Researcher: The target is alkylhydroperoxidase, with this sequence: MSIETSKTFQAAMMAADVASRGLSTRERLIVQITASRINGCTYCIDMHTEEAEDEGIDIAPVDAREELIVRFTEMGTRLADGADDAPIDEALSVLGEEDTANLIAAVAVINAWNRVGRLAGGCSSC

The starting minibinder is: EDLEGLSEEELEDAMEEAVMEEADELFEDGDYSPEELFAAFYEFVEVFSRYYDVFKKKGFIPDSDNKPFFYYHHFRLYLRKFNKKKQ

Backbone model:
Amino acid sequence: MSIETSKTFQAAMMAADVASRGLSTRERLIVQITASRINGCTYCIDMHTEEAEDEGIDIAPVDAREELIVRFTEMGTRLADGADDAPIDEALSVLGEEDTANLIAAVAVINAWNRVGRLAGGCSSC
Amino acid sequence: EDLEGLSEEELEDAMEEAVMEEADELFEDGDYSPEELFAAFYEFVEVFSRYYDVFKKKGFIPDSDNKPFFYYHHFRLYLRKFNKKKQ
Repeated sequence: MSIETSKTFQAAMMAADVASRGLSTRERLIVQITASRINGCTYCIDMHTEEAEDEGIDIAPVDAREELIVRFTEMGTRLADGADDAPIDEALSVLGEEDTANLIAAVAVINAWNRVGRLAGGCSSC
Repeated sequence: EDLEGLSEEELEDAMEEAVMEEADELFEDGDYSPEELFAAFYEFVEVFSRYYDVFKKKGFIPDSDNKPFFYYHHFRLYLRKFNKKKQ
């Protein structure tokens, strides 16, 4: 059974999504797909993988900046147990404040969509 | 109604047209207040909700449907197309 979230919540999530798009398309897709794989959101994985394919983007990290983005996303998605905050300091040093803020927003928003996808679920018996 | 006779592709096109008309009115040049952005996206959700019901009635919705992601999927597609048209 799928649960419909309220229209006001959906509109707010769409606005947050737009506000979180300060990264390049490639960097955003790296964040979106990485987080979605960790959280097991099949809808999110499929949607963002399809966009990457349409844009001709292979999201495998190709340099130290992108590897940092992956590590930051993994840490920001798992959050639990407070294991290692090193990516946060590294992001400020390597990416600067503006790009780090954009990365934070992208991580937060995709994680929210991952929760919606996993918790709302599809209803195959409806 | 007129939508009942449309193929899946024609229905997709009709929904896109309805959303793009809303986008043209709401994404004019200039800054938007948070209230204006929220109102615009609420209207997109209203369009998606109407068309979702038609898609479902006609059997175009897969068994694993996820209504919030039907909205999000199309929102993303149309935002990408709208941005390309402004180039």

Modeller: Every structure and effect here comes from comparing computed predictions, not from measurement.

Researcher: For the first trial, say whether p.Asp65Phe + p.Asn66Gln in the binder hurts or helps its predicted binding.

Modeller: It hurts. In the starting binder's loop, Asn66 rests against target Tyr43, while Asp65 only grazes the target. The variant has no reliable predicted placement, so its new contacts are unknown, and neither substitution can be singled out. The starting design remains the template, the best design so far, on which the next trial builds.

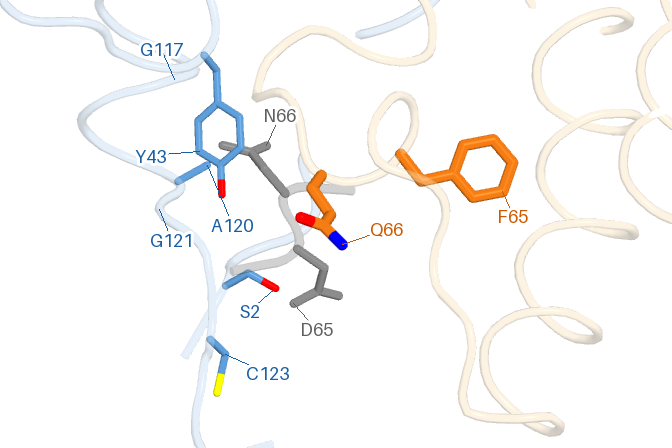
The p.Asp65Phe + p.Asn66Gln variant is laid onto the earlier pose near target Ser2, Tyr43 and Gly121, with old side chains gray, new ones orange and target residues blue. In every panel, a dashed line is a polar contact in that particular model; the text goes by what most predictions agree on, which may be fewer bonds.

Researcher: Does the p.Ser49Gly variant show enhanced predicted affinity over the template?

Modeller: No, diminished. Ser49, in binder helix 2, makes only glancing contact with target Lys7, and the variant cannot be placed with confidence. The contacts don't explain the loss, though glycine's flexibility may destabilize the helix.

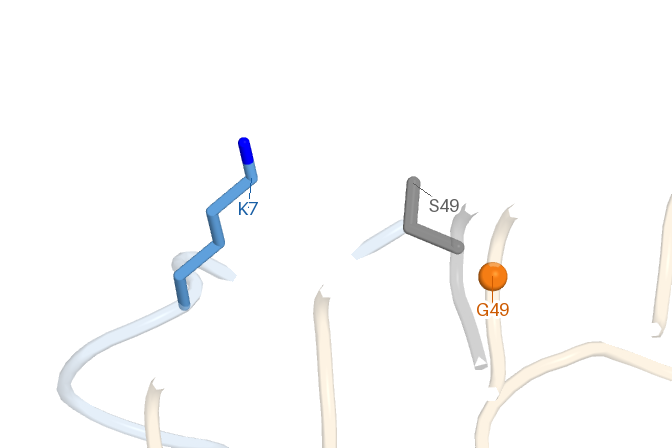
The p.Ser49Gly site is shown with target Lys7.

Researcher: Can you tell me whether p.Asn66Asp + p.Lys67Glu improves or worsens modelled binding?

Modeller: It worsens it. Binder Asn66 lies against target Tyr43, and Lys67, in binder helix 3, forms a salt bridge with target Glu4. The variant's pose is uncertain. Glutamate could turn that attraction into repulsion, but the added aspartate may also contribute.

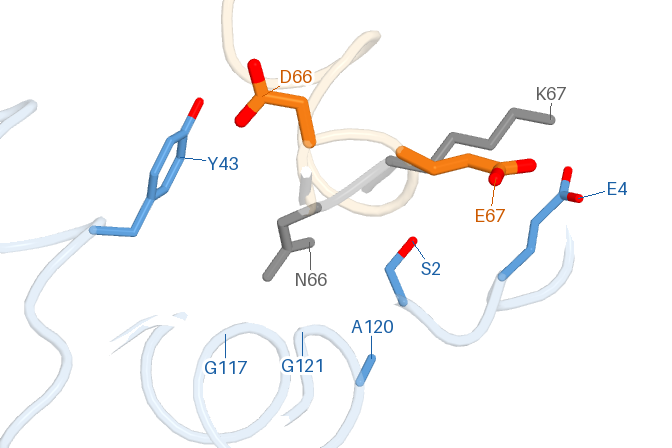
The p.Asn66Asp + p.Lys67Glu sites are shown with target Ser2, Glu4 and Tyr43.

Researcher: Is p.Phe38Arg + p.Glu46Arg predicted to make this binder stickier?

Modeller: No, less sticky. In binder helix 2, Phe38 covers target Thr8, Ala11 and Ala12, and Glu46 pairs with target Lys7. No dependable pose emerges for the variant. Arginine plausibly suits neither site, bringing charge to a largely nonpolar patch and a like charge to the lysine.

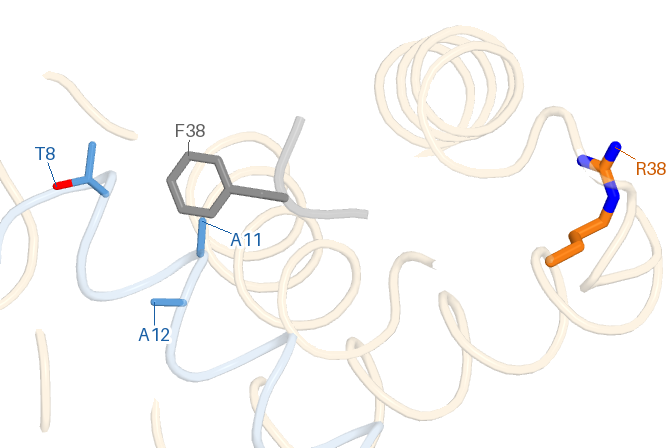
The p.Phe38Arg substitution is laid onto the earlier pose beside target Thr8, Ala11 and Ala12.

Researcher: Say whether p.Glu46Asp + p.Tyr72Arg raises predicted binding.

Modeller: It doesn't; it lowers it. Tyr72, in binder helix 3, hydrogen-bonds to target Asp17 and nestles against Met47, His48 and Trp113. Arginine removes that ring, while the shorter aspartate at binder position 46 may reach target Lys7 less easily. Both explanations are tentative, because the variant's placement is unclear. The template is still the starting design.

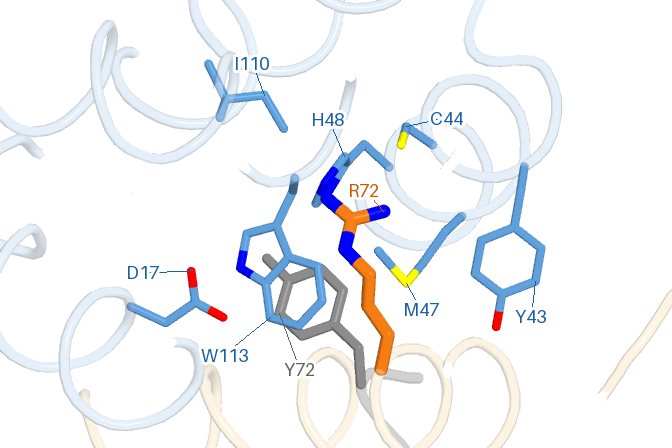
The p.Tyr72Arg site is shown among target Asp17, Met47, His48 and Trp113.

Researcher: Does p.Phe69Leu hurt or help binding in the predictions?

Modeller: It helps. Phe69, in binder helix 3, touches target Cys41, Tyr43, Cys44, Met47, Trp113 and Gly117. Of these, leucine keeps Tyr43, Trp113 and Gly117. Losing contacts doesn't explain a gain, although leucine stays hydrophobic and may settle more comfortably here. This variant becomes the template.

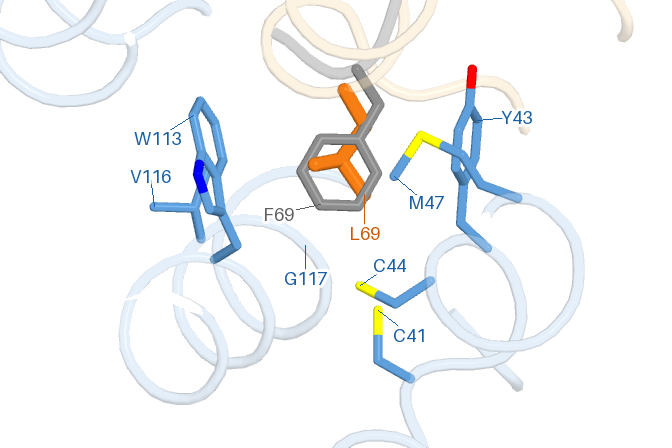
The p.Phe69Leu site is shown with target Cys41, Tyr43, Trp113 and Gly117.

Researcher: Does p.Tyr72His show enhanced computed affinity over that template?

Modeller: No, diminished. Like tyrosine, histidine hydrogen-bonds to target Asp17 and contacts Met47 and Trp113, though binder Asn66 loses its contact with target Gly121. The smaller, more polar ring may fill the site less well, even with the same neighbours. The template keeps Tyr72.

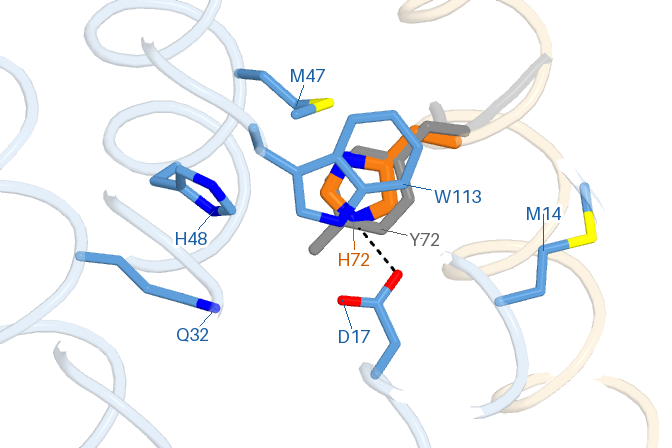
The p.Tyr72His site is shown with target Asp17, Met47 and Trp113.

Researcher: Can you tell me whether p.His73Tyr + p.Arg76Asn improves or worsens predicted binding?

Modeller: It improves it greatly. Both sit in binder helix 3. His73 touches only target Met47, whereas tyrosine also reaches target Tyr43 and hydrogen-bonds to Glu50. Binder Arg76 has a salt bridge with target Glu51 but lies near the target's positive Arg21 and Arg28. Neutral asparagine instead hydrogen-bonds to both Arg21 and Glu51.

Nearby, binder Tyr72 gains a hydrogen bond to target His48, while binder Leu69 loses contact with target Trp113. Broader packing and relief of repulsion are both plausible causes, and the trial doesn't separate them. Both substitutions enter the template.

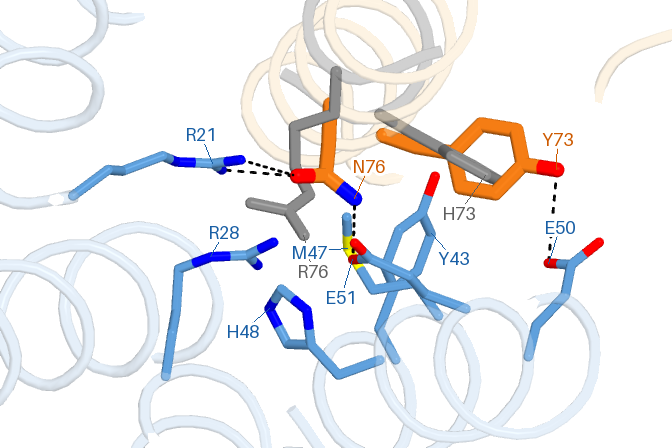
The p.His73Tyr + p.Arg76Asn sites are shown with target Arg21, Arg28, Tyr43, Glu50 and Glu51.

Researcher: On this template, is p.Tyr72His expected to make the binder stickier?

Modeller: No, far less sticky. Histidine stays against target Met47 and Trp113 and hydrogen-bonds to the latter, but gives up tyrosine's packing and hydrogen bond with target His48. Having that interaction to lose may be why the same substitution costs more than before.

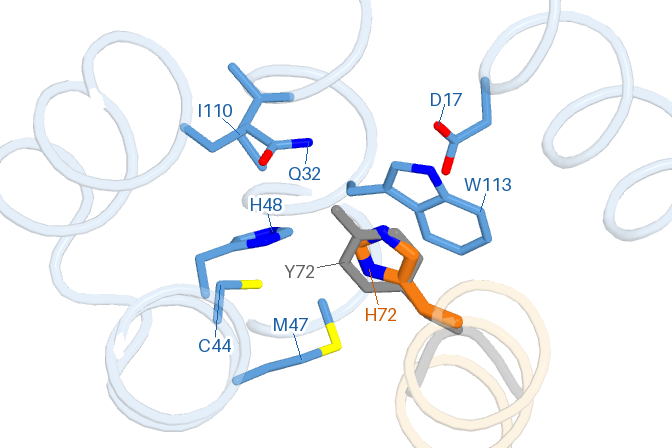
The p.Tyr72His site is shown beside target Met47, His48 and Trp113.

Researcher: Say whether p.Phe41Tyr + p.Tyr72His raises modelled binding.

Modeller: It doesn't; it lowers it sharply. At position 41 in binder helix 2, either ring covers target Ala11, Met14, Ala15 and Val18. Binder His72 hydrogen-bonds to target Asp17 but again lacks contact with His48. Since p.Tyr72His alone causes a large drop, it could account for this one, leaving the effect of p.Phe41Tyr unclear.

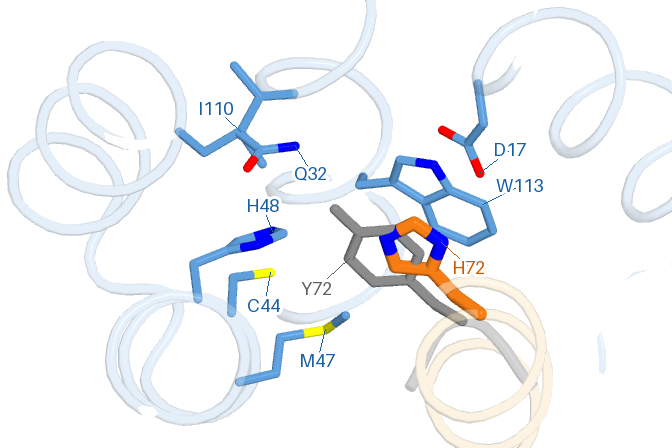
The p.Tyr72His site is shown with target Asp17, His48 and Trp113.

Researcher: Say whether p.Phe75Ile hurts or helps predicted binding.

Modeller: It hurts badly. Phe75, in binder helix 3, spans target Met14, Asp17 and Val18, while isoleucine reaches only Met14. Binder Leu79 also loses touch with target Arg21. A shorter, branched side chain seems unable to cover the surface that a flat ring does.

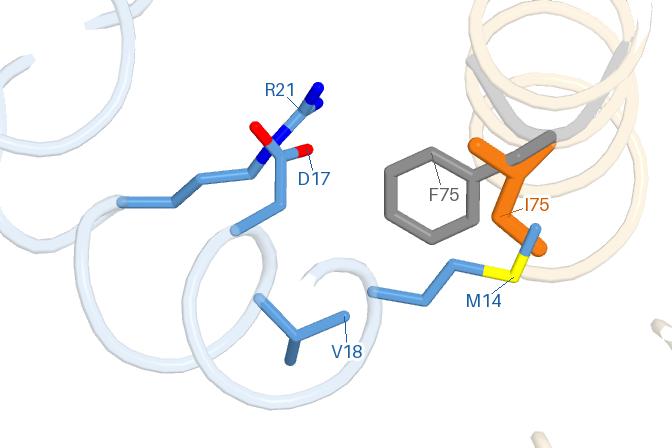
The p.Phe75Ile site is shown with target Met14, Asp17, Val18 and Arg21.

Researcher: Does the p.Phe38Trp + p.Leu79Ile variant show enhanced predicted affinity?

Modeller: No, diminished. Tryptophan covers the same target residues as phenylalanine: Thr8, Ala11 and Ala12. Leu79, in binder helix 3, leans on target Val18 and Arg21, but isoleucine merely brushes Arg21. That lost packing may outweigh a new salt bridge from binder Arg80 to target Glu55, though tryptophan's bulk could also matter.

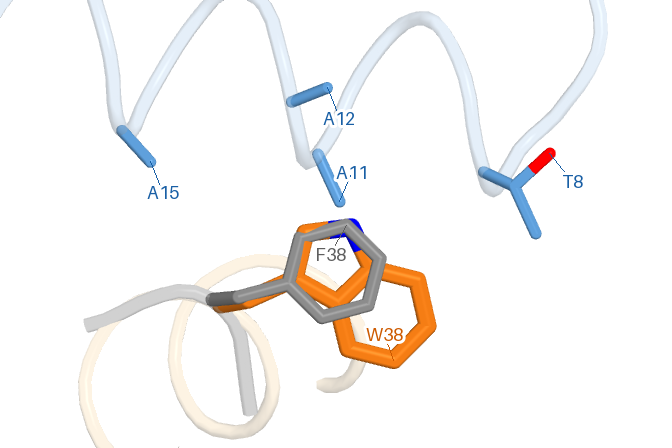
The p.Phe38Trp site is shown with target Thr8, Ala11, Ala12 and Ala15.

Researcher: Does p.Lys67Tyr + p.Tyr72Arg improve or worsen computed binding?

Modeller: It worsens it greatly. Binder Tyr67 still touches target Glu4 but cannot form lysine's salt bridge. Binder Arg72 gains a salt bridge with target Asp17 and keeps a hydrogen bond to His48, yet no longer packs against that histidine. Binder Tyr71 also loses its hydrogen bond to target Glu4. The new charge pair apparently cannot make up for these losses, and either substitution may be responsible.

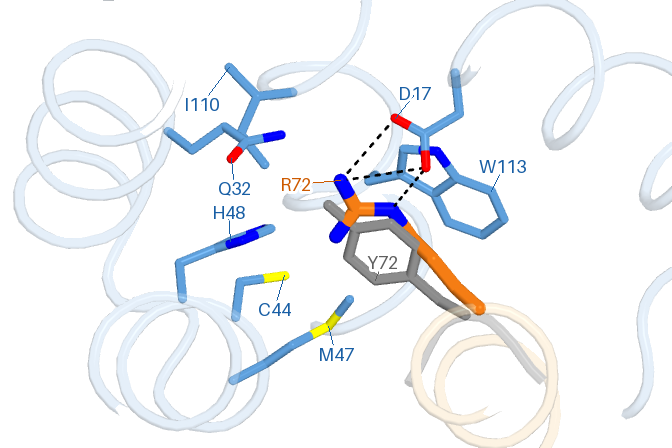
The p.Tyr72Arg site is shown beside target Asp17, Met47, His48 and Trp113.

Researcher: Is p.Phe70Leu + p.Tyr71Val predicted to make the binder stickier?

Modeller: No, much less sticky. In binder helix 3, the backbone of Phe70 hydrogen-bonds to target Tyr43, while Tyr71 hydrogen-bonds to target Glu4 and rests on Gln10. Both replacements only skim the target, and binder Leu69 also loses its backbone bond to target Tyr43. Losing backbone bonds through side-chain changes suggests that this end of the helix shifts.

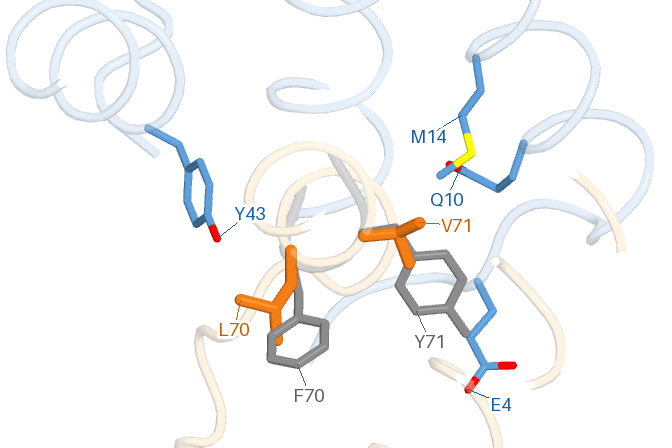
The p.Phe70Leu + p.Tyr71Val sites are shown with target Glu4, Gln10, Met14 and Tyr43.

Researcher: Say whether p.Tyr72Gln raises predicted binding.

Modeller: It doesn't; it lowers it. Glutamine keeps contact with target Met47 and Trp113 but neither packs against nor hydrogen-bonds to His48. Binder Phe75 gains contact with target Trp113, apparently without compensating. As with histidine, a polar group seems a poor substitute for tyrosine's size and reach. The template is unchanged.

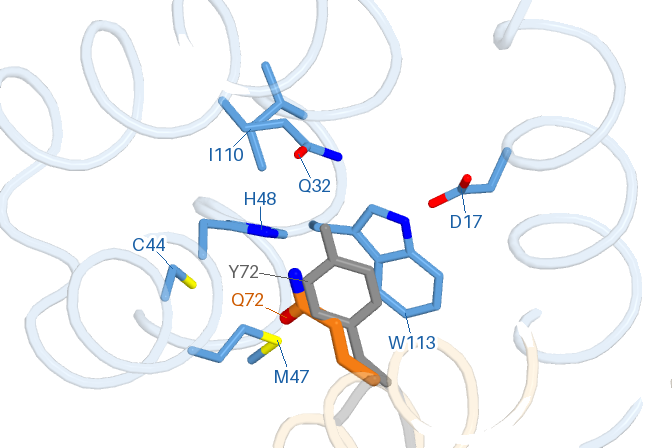
The p.Tyr72Gln site is shown with target Met47, His48 and Trp113.

Researcher: Does p.Leu69Trp + p.Phe75Tyr hurt or help modelled binding?

Modeller: It helps. Binder Trp69 keeps leucine's contacts with target Tyr43 and Gly117, and trades target Cys44 for Cys41, Arg118 and Gly122. Binder Tyr75 preserves the ring's packing on target Met14, Asp17 and Val18, adding hydrogen bonds to Asp17 and to the backbone of Met14 and Val18.

Elsewhere, binder Phe44 meets target Met14, and binder Lys84 forms a salt bridge with target Asp54. Wider coverage and a well-placed hydroxyl could each contribute, so neither gets sole credit. Both substitutions join the template.

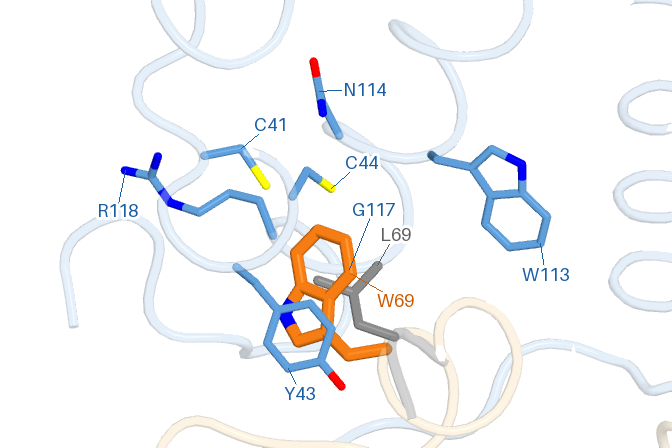
The p.Leu69Trp site is shown with target Cys41, Tyr43, Gly117 and Arg118.

Researcher: Does p.Phe27Ile show enhanced predicted affinity over the template?

Modeller: No, diminished. Neither residue at this position in binder helix 1 has a lasting contact with the target. Yet binder Phe44 loses target Met14 and binder Lys84 loses target Asp54, while binder Tyr71 picks up Met14. The effect is presumably indirect, perhaps through the packing of the binder's own helices. Phe27 stays.

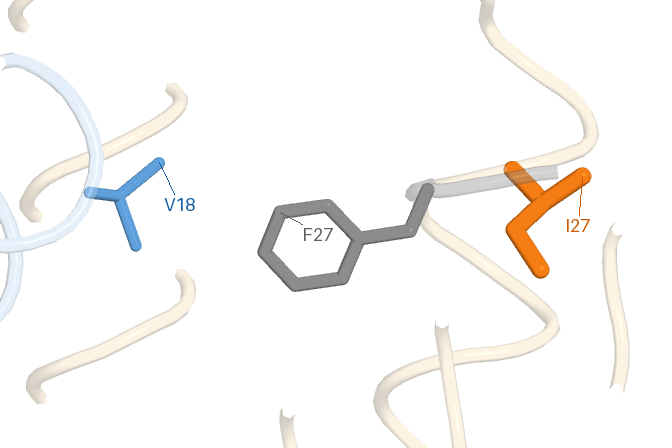
The p.Phe27Ile site is shown with target Val18.

Researcher: Which design is best overall?

Modeller: The one carrying p.Phe69Trp + p.His73Tyr + p.Phe75Tyr + p.Arg76Asn relative to the start. Its predicted binding is far better than the starting design's, and its interface is modelled with confidence.

Its sequence is: EDLEGLSEEELEDAMEEAVMEEADELFEDGDYSPEELFAAFYEFVEVFSRYYDVFKKKGFIPDSDNKPWFYYYHYNLYLRKFNKKKQ

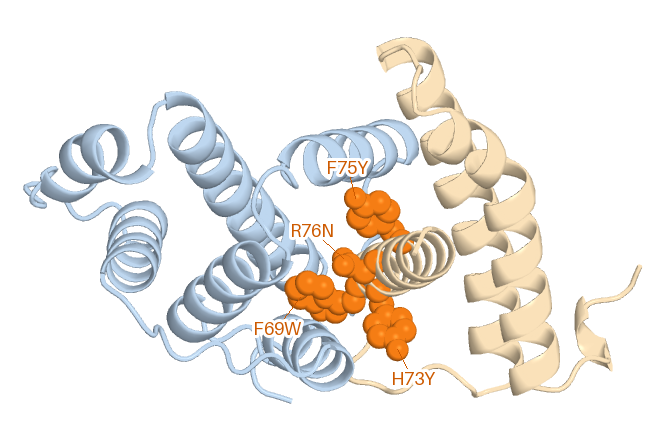
The whole final complex is shown with the target pale blue, the binder pale orange and side chains that differ from the start as orange spheres.

Researcher: What does this target want from a binder?

Modeller: The predictions favor an interface carried mainly by two helices rich in aromatic residues. Binder helix 2 lays Phe38, Phe41, Tyr42 and Val45 over the largely nonpolar surface around target Ala11 and Met14, while binder Glu46 pairs with target Lys7.

On binder helix 3, they favor a hydrophobic residue at 69: leucine over phenylalanine, and tryptophan when paired with Tyr75. Position 72 does best with tyrosine, which fits against target Met47, His48 and Trp113. Binder position 75 needs a ring across target Met14 and Val18, and the Tyr73 and Asn76 pair adds packing while removing positive charge near target Arg21. The binder's Lys67, Phe70, Tyr71, Leu79 and loop residues Asp65 and Asn66 look worth keeping, though that evidence comes from paired substitutions.

The predictions argue against shrinking the binder's rings at 72 and 75, facing target charges with like ones, putting glycine at helical position 49, or assuming that binder Phe27 is free to change because it makes no steady contact with the target.